# Nanobody design against an HTH arsR-type domain-containing protein

The target was an HTH arsR-type domain-containing protein, with this sequence: MSNETRRLIRDRIDRDPGIHFRALTRALDLATGQVQYHLRRLDDVTAETVNGRTHYYPPEYDGWERRVIALLRRETARDVVTTLFETDGARPDAVADRLGIARSTLEHHLDGLVEHDVVEKRREAGRVTLELVDPAETARLVRELDPSLPARLTDRFERLVDNLLESPE

The starting nanobody, numbered sequentially like the target, had this sequence: QVQLVESGGGLVQPGGSLRLSCAASGSISIFNLMGWYRQAPGEQRESVASMNKAGETNYADSVKGRFTISRDNAKNTVALQMNSLKPEDTAVYYCHARLWRPGGRVDYWGQGTQVTVSS

Predicted structure:
């Protein structure tokens, strides 16, 4: 009974890292009080508050990864990161044009992505280029959150992830 | 395939200490999570302690303050120092490692080592 409900909550967090509290209650069709009760008793789930919302993660994600996952739960942020991965960097106007969004919308998402070390702005001769800080780790997280990536993109992501996993230690 | 081999289990009196060790066949730096689970007869396997790549730890409430997880990347080992042992700590203890791969997460388990706390 209570063990089964707690297991369902933990399993959902495993499948959906960074799920926030309200989404978790809706996904499992559970009362708020039930979810709160079991979350307090789960020893292998990490809670982190990002922009006023509490997100829940399996324990393998570190602080940077947890904040990135929270950011990348927004489709536009994922699209920005995917674009920068495909182009191996790009100017802000090119990213906004490719995504069909206003420059102000792009800057909103960039603020978070830059603040949390996902994207860096490189300034050279008065020009700004956007680049991923860690393309391999970012690709891994994007794939975890959105397995429906286009086939051509999947091949590139898989090669980067495979190289990371095959690196000897 | 990754191999995990536990050692250090045994019989100990209440209040005693044991140190479990888990040796990996390859570098432990590749694992996103390493840790220890335990299972007593008739019970479900439960998480005891874990450590992620960044060194953040998690402990079951029942062992906080008594157990300490640590790792030695040079020796490719993860250890569990168990102090102030109680009869309710009696269980088979399993080393666990989790790795992210294309296609999903993979969990590796050791064979288990018996810990018995008894007069």
């Amino acid at each position: 009974m209570s063990n089964e409900t707690r297991r369902l909550i933990r399993d959902r967090i495993d499948r959906d890292p960074g799920i926030h509290f309200r989404a978790l209650t809706r996904a499992l069709d559970l009362a708020t009080g039930q979810v709160q009760y079991h979350l307090r008793r789960l020893d292998d789930v990490t809670a982190e508050t990002v922009n006023g919302r509490t997100h829940y993660y399996p324990p393998e994600y570190d602080g940077w990864e947890r904040r990135v996952i929270a950011l990348l739960r927004r489709e536009t942020a994922r699209d920005v990161v995917t674009t920068l991965f495909e182009t191996d960097g790009a100017r802000p106007d090119a990213v906004a044009d490719r995504l069909g969004i206003a420059r102000s919308t792009l800057e909103h998402h960039l603020d978070g992505l830059v603040e949390h070390d996902v994207v860096e702005k490189r300034r050279e001769a008065g020009r700004v280029t956007l680049e991923l800080v860690d393309p391999a780790e970012t690709a891994r997280l994007v794939r975890e959150l959105d397995p429906s990536l286009p086939a051509r993109l999947t091949d590139r992501f898989e090669r980067l992830v495979d190289n990371l996993l095959e690196s000897p230690e | 395939q990754v191999q995990l081999v536990e050692s250090g289990g045994g019989l100990v009196q209440p209040g005693g200490s044991l140190r479990l060790s888990c040796a990996a066949s390859g570098s432990i730096s590749i694992f996103n999570l390493m840790g220890w689970y335990r299972q007593a007869p008739g019970e479900q396997r439960e998480s005891v302690a874990s450590m992620n790549k960044a060194g953040e730890t998690n402990y079951a409430d029942s062992v906080k303050g008594r157990f300490t997880i640590s790792r030695d990347n040079a020796k490719n080992t993860v250890a569990l120092q168990m102090n102030s042992l109680k009869p309710e700590d009696t269980a088979v203890y399993y080393c666990h490692a989790r790795l992210w791969r294309p296609g999903g997460r993979v969990d590796y388990w050791g064979q288990g080592t018996q810990v018995t706390v008894s007069s």

All structures were predicted, and the effect of each change was inferred from those models rather than measured.

## CDR1 and CDR2 at the target's acidic loop

The first mutant combined L33->H and A54->R, and scored far below the starting design, which remained the incumbent. Binder L33 in CDR1 had rested against target P59 and E60, and binder A54 in CDR2 against target D62. The mutant could not be placed reliably on the target. Histidine may have been too polar a partner for the proline ring, or arginine awkward to accommodate despite its complementary charge, but the two effects could not be separated.

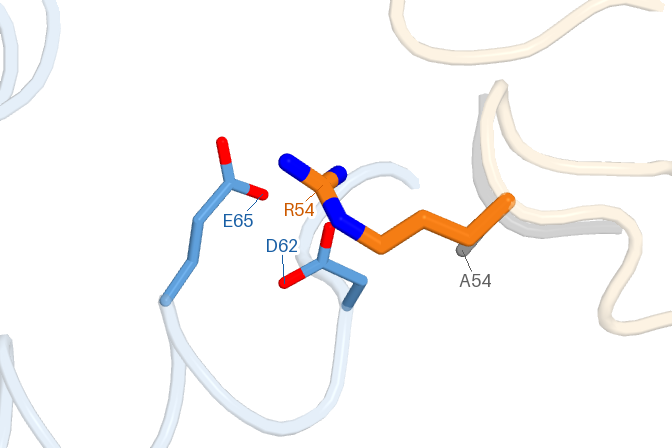
A54->R near target D62 and E65, with the mutant laid onto the earlier pose; in close-ups the old side chain is gray, the new one orange and target residues blue. Here and below, any dashes link polar atoms that lie close in one sampled model; the text goes by what most predictions agree on, which may be fewer bonds.

The single change N52->D brought a large predicted loss. Binder N52 in CDR2 had hydrogen-bonded to the backbone of target P59 and lain against E60, whereas the mutant had no dependable binding mode. Aspartate has nearly the shape of asparagine, but cannot donate a hydrogen bond to a backbone carbonyl. Losing that donor, while adding negative charge near target E60 and D62, was the likely cause.

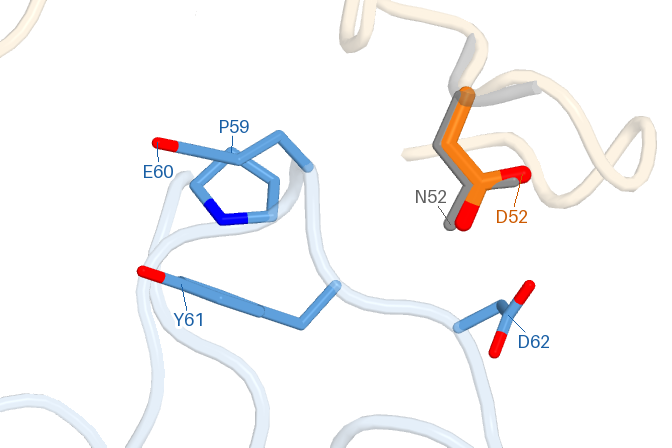
N52->D beside target P59, E60, Y61 and D62, with the mutant overlaid on the earlier pose.

## The base of CDR3 and the flanking loops

For S27->A with R98->I, the predicted effect was negative. Binder S27 in CDR1 had only grazed target E169, and alanine found no lasting partner. Binder R98 in CDR3 had formed salt bridges with target D14 and E60, while isoleucine merely brushed E60. The nanobody also moved, losing contact between its E56 and target D62, between its W100 and target L141, and between its R105 and the backbone of target D14. Little appeared to compensate for these losses, although neither change was tested alone.

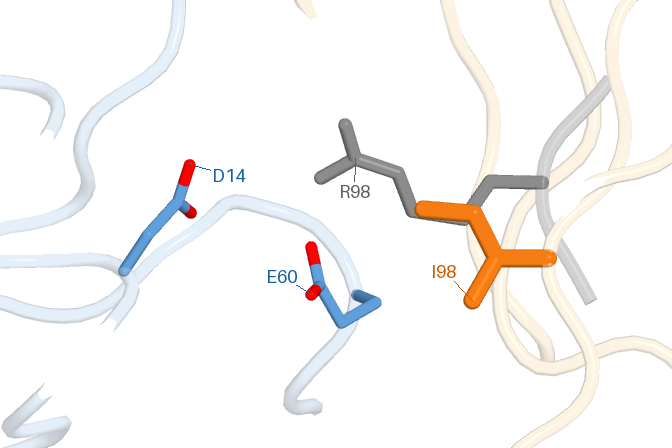
R98->I with target D14 and E60.

A mutant carrying N58->F and R98->L scored above the incumbent and replaced it. Binder N58 in CDR2 had skimmed target D43, T46 and P59; phenylalanine settled against P59, whose ring suits an aromatic partner. Binder L98 gave up the arginine's salt bridges but lay against target E60. In the altered pose, binder V2 reached target L165, and binder S27 met target L164 with a hydrogen bond between their backbones. Binder E56 drew away from target D62, and binder W100 from target Y61 and L141. The salt bridges at position 98 were evidently dispensable here, perhaps because new nonpolar contacts offset them.

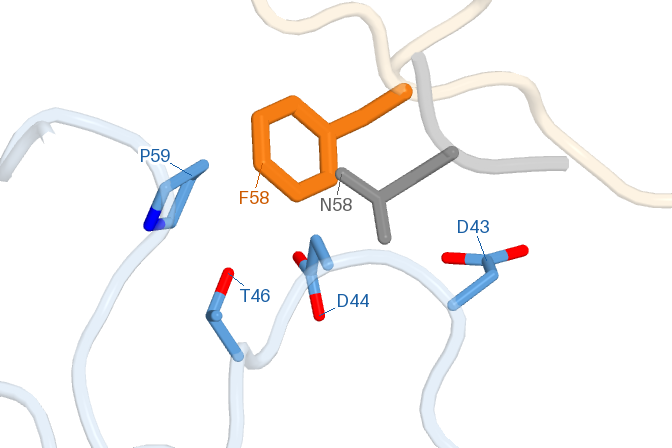
N58->F among target D43, D44, T46 and P59.

## CDR2 opposite target R66

Reversing a charge with E56->R had a strongly negative predicted effect. Binder E56 had formed a salt bridge with target R66, and the mutant lacked a credible docking position. Arginine would both remove that attraction and bring two positive groups together.

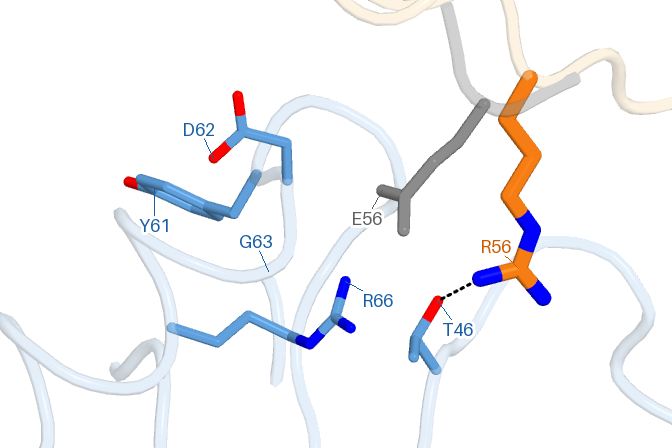
E56->R with target T46, Y61, D62, G63 and R66.

The E56->S mutant also scored far below the incumbent, and its placement was again uncertain. Serine is small and neutral, so neither crowding nor repulsion offered a good explanation. The simplest inference from both substitutions was that the binder depended on the carboxylate pairing with target R66.

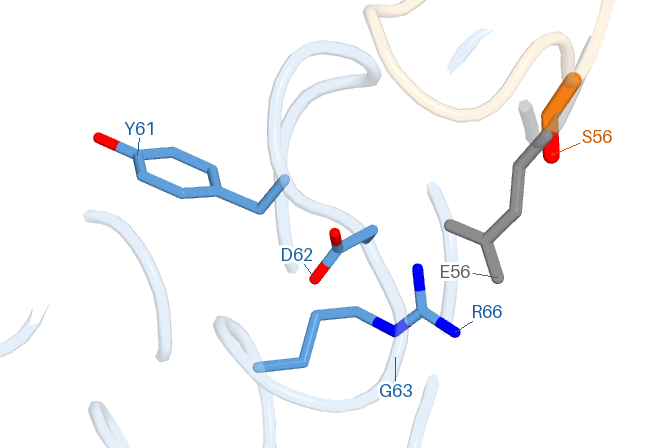
E56->S near target Y61, D62, G63 and R66.

Pairing S27->Y with E56->F gave a large predicted loss. Binder S27 had sat against target L164, backbone bonded to backbone, but no trustworthy complex emerged for the mutant. Phenylalanine could not form the salt bridge to target R66, which by the preceding results might have been enough to explain the loss. Tolerance for tyrosine at position 27 therefore remained unknown.

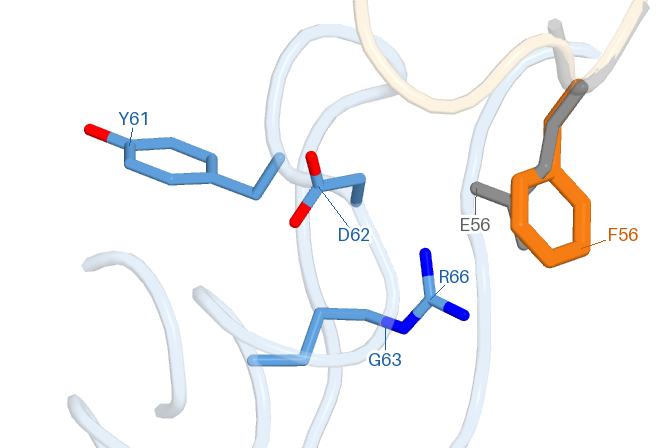
E56->F near target Y61, D62, G63 and R66, with the mutant superimposed on the earlier pose.

## CDR3 and the edges of the interface

Two CDR3 changes, W100->L and R105->K, produced a predicted gain, and both were carried forward. Binder W100 had lain across target R140, E144, T154 and F157; the smaller leucine kept R140 and reached E60 and Y61. Binder R105 had formed salt bridges with target E60 and E144 and a hydrogen bond with Y61. Lysine retained the E60 bridge and engaged target D14 through both a salt bridge and a hydrogen bond to its backbone. Meanwhile binder P102 gained contact with target F157, and binder S27 lost its hold on target L164. The slimmer pair may have seated the loop better while keeping a positive charge among the target's acids, but the credit could not be divided.

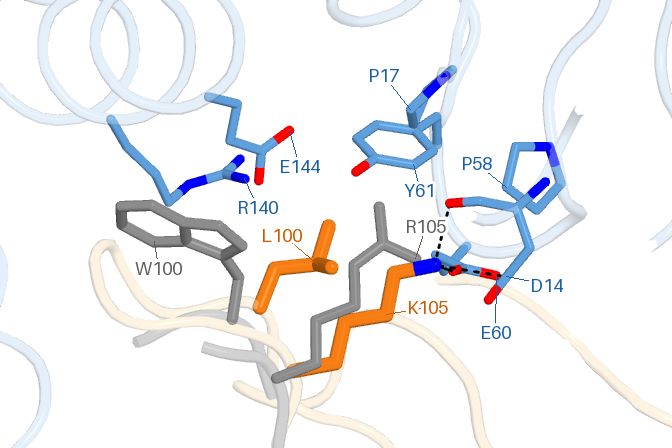
W100->L and R105->K with target residues including D14, E60, Y61, R140 and E144.

With L33->F and F58->Y, the predicted effect was strongly negative. Binder F33 touched target P59 and E60, just as leucine had. Binder F58 had contacted target D44 and P59, and tyrosine kept P59 while adding a hydrogen bond to target T46. These contacts did not explain the loss. They did show that a design can gain a hydrogen bond and still fare much worse.

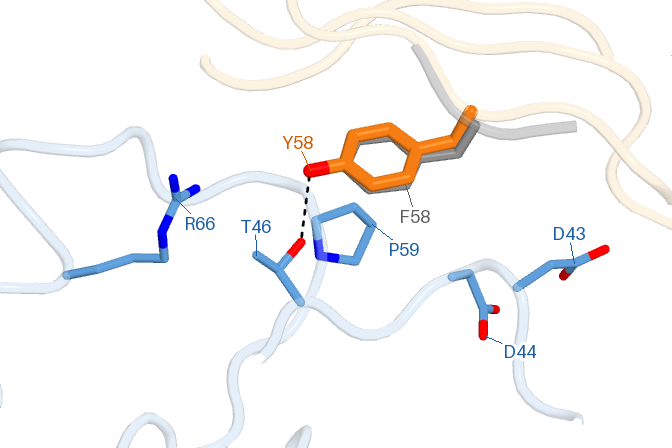
F58->Y among target D43, D44, T46, P59 and R66.

The combination of G26->D and Y59->H scored about level with the incumbent and was not kept. Neither glycine nor aspartate at binder position 26 in CDR1 engaged the target consistently, and both residues at binder position 59 in CDR2 only grazed target D43. Elsewhere, binder I30 lost contact with target L165, binder P102 with target T154, and binder R101 its salt bridge to target D162. Both changed positions appeared peripheral, and the lost contacts carried no evident net cost.

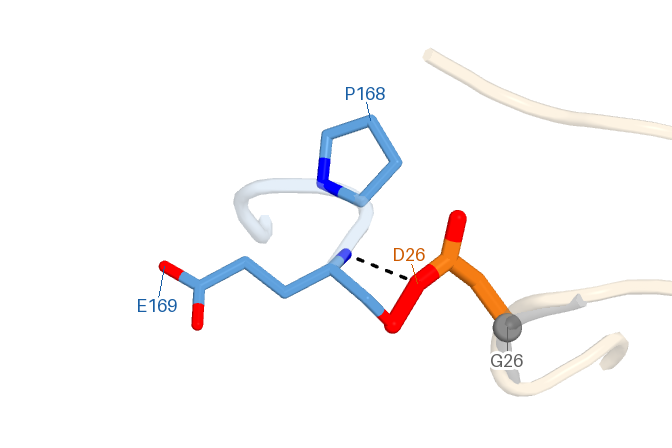
G26->D near target P168 and E169, with the old binder laid onto the new pose.

A large predicted loss followed K105->P with Y108->S, both in CDR3. Binder K105 had bridged target D14 and E60, whereas binder Y108 had made only glancing contact with target L165. The mutant had no well-defined position on the target. Proline removes the charge and restricts the backbone, making it the more obvious suspect, although losing the tyrosine could also have unsettled the loop.

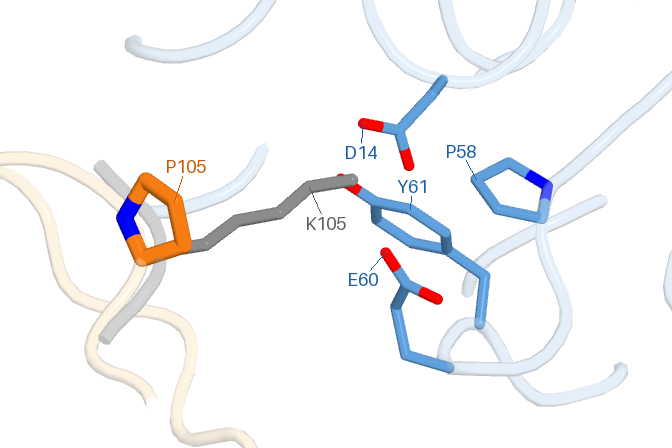
K105->P near target D14, P58, E60 and Y61, with the mutant overlaid on the earlier pose.

The predicted effect of L100->G was roughly neutral, so leucine stayed. Binder L100 had nestled against target E60, Y61 and R140, while glycine came only marginally close to R140, E144 and F157. Removing the whole side chain at no clear cost suggested that this position contributed less than its contacts implied.

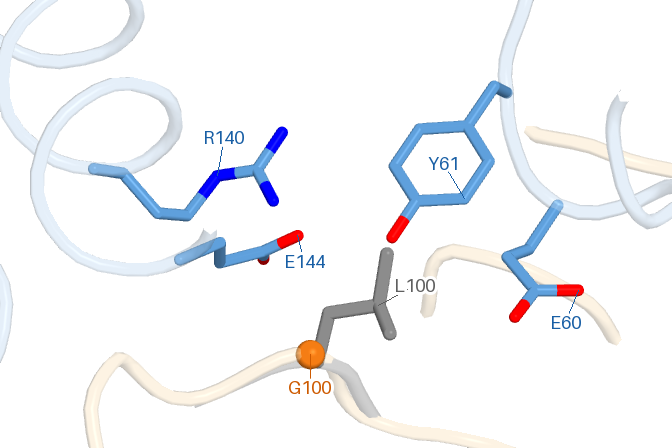
L100->G with target E60, Y61, R140 and E144.

## The CDR2 turn and its neighbors

On its own, A54->G had a positive predicted effect, and this mutant became the incumbent. Binder A54 had pressed against target D62. Glycine scarcely reached that residue, but binder N52 now made contact with it. Because glycine permits backbone angles that alanine disfavors, the turn may have relaxed into a better fit around D62.

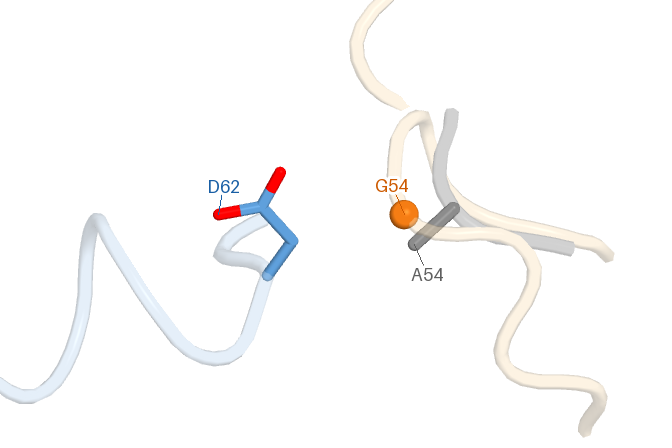
A54->G beside target D62.

The mutant with I30->W and N52->L fell far below the incumbent. Binder I30 in CDR1 had leaned on target L164, and binder N52 had contacted target D62 while hydrogen-bonding to the P59 backbone. No reliable arrangement of the complex was found. Leucine, like aspartate earlier, could not donate that hydrogen bond, which again pointed to a need for the amide. The bulky tryptophan may also have contributed.

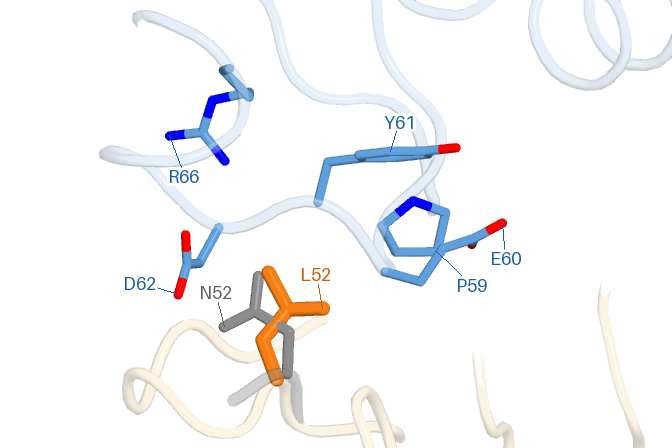
N52->L near target P59, E60, Y61, D62 and R66, with the mutant placed on the earlier pose.

Together, S29->K and F58->E gave neither a clear predicted gain nor a clear loss, and were not retained. Binder S29 in CDR1 had brushed target L164, and lysine had no regular partner. Glutamate at binder position 58 gave up the contact with target P59 and only skimmed D43, while the backbone of binder G54 gained a hydrogen bond to target D62. An aromatic ring at position 58 thus seemed optional in this setting.

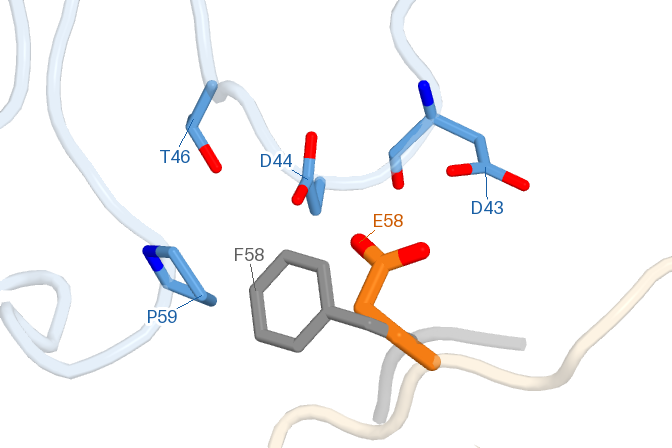
F58->E among target D43, D44, T46 and P59.

The G54->D mutant scored about the same as the incumbent, which kept its glycine. The aspartate lay against target D62, bringing like charges close, but also hydrogen-bonded to the backbone of target G63. That bond may have offset the repulsion. Aspartate is also comfortable in many tight turns, so backbone preference may have mattered more here than size.

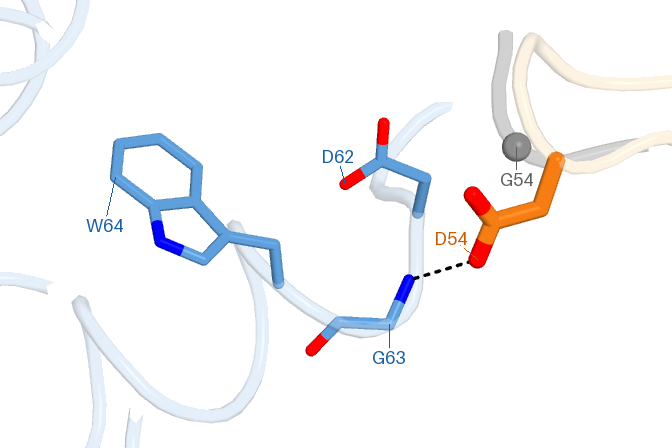
G54->D with target D62, G63 and W64.

Combining I30->R with G54->P resulted in a predicted loss. Arginine at binder position 30 abandoned the isoleucine's nonpolar contact with target L164, while binder P54 rested on target D62. The nanobody was repositioned, and its F58 gained contact with target D44. However, binder N52 left target D62, and salt bridges broke between binder K53 and target E137 and between binder R101 and target E158. A charge facing a hydrophobic patch, a stiffened turn, or both could have been responsible.

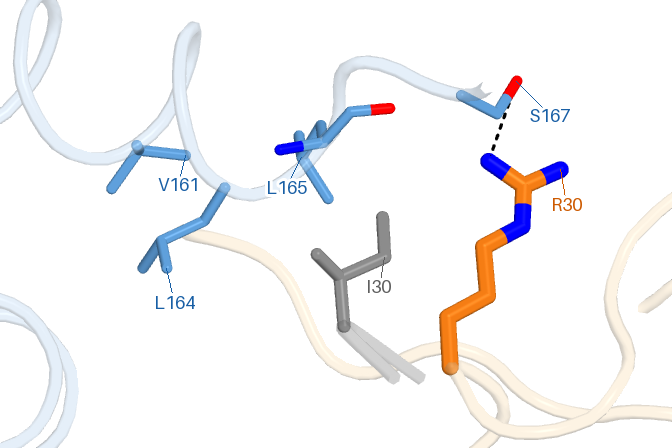
I30->R near target V161, L164, L165 and S167.

## The resulting interface

The best design carried A54->G, N58->F, R98->L, W100->L and R105->K. It scored far above the start, with a confidently predicted interface.

Its sequence was: QVQLVESGGGLVQPGGSLRLSCAASGSISIFNLMGWYRQAPGEQRESVASMNKGGETFYADSVKGRFTISRDNAKNTVALQMNSLKPEDTAVYYCHALLLRPGGKVDYWGQGTQVTVSS

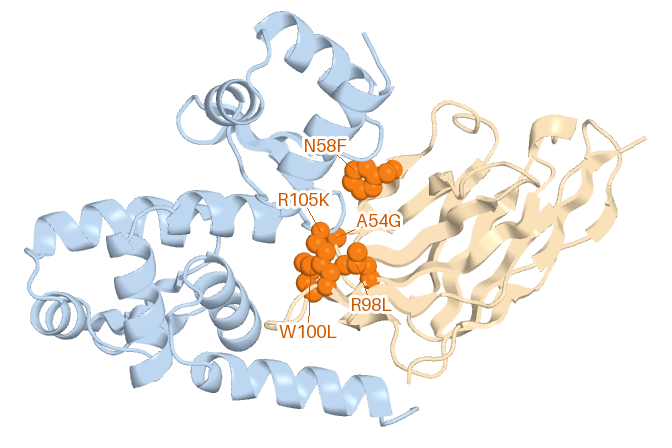
The whole final complex, with the target pale blue, the binder pale orange and side chains that differ from the start as orange spheres.

The predictions favored a binder that held the target's loop from P59 to D62 and matched the charges around it. The clearest preferences were for asparagine at binder position 52, donating a hydrogen bond to the target P59 backbone, and glutamate at position 56, paired with target R66. Glycine or aspartate suited the turn at position 54. Evidence from paired changes also favored leucines at positions 33 and 98 against target E60, and a positive residue at 105 between target D14 and E60.

In the final model, binder V2, I30 and F31 covered target L164 and L165, and binder P102 lay on the same helix. Binder K53 paired with target E137, and binder R101 with target E158 and D162, although none of these binder residues was changed alone. Positions 26, 29, 58, 59 and 100 appeared more forgiving.

The predictions argued most firmly against removing the amide at 52 or the acid at 56. With less certainty, because the changes came in pairs, they disfavored histidine or phenylalanine at 33, tryptophan or arginine at 30, arginine at 54, and proline at 54 or 105.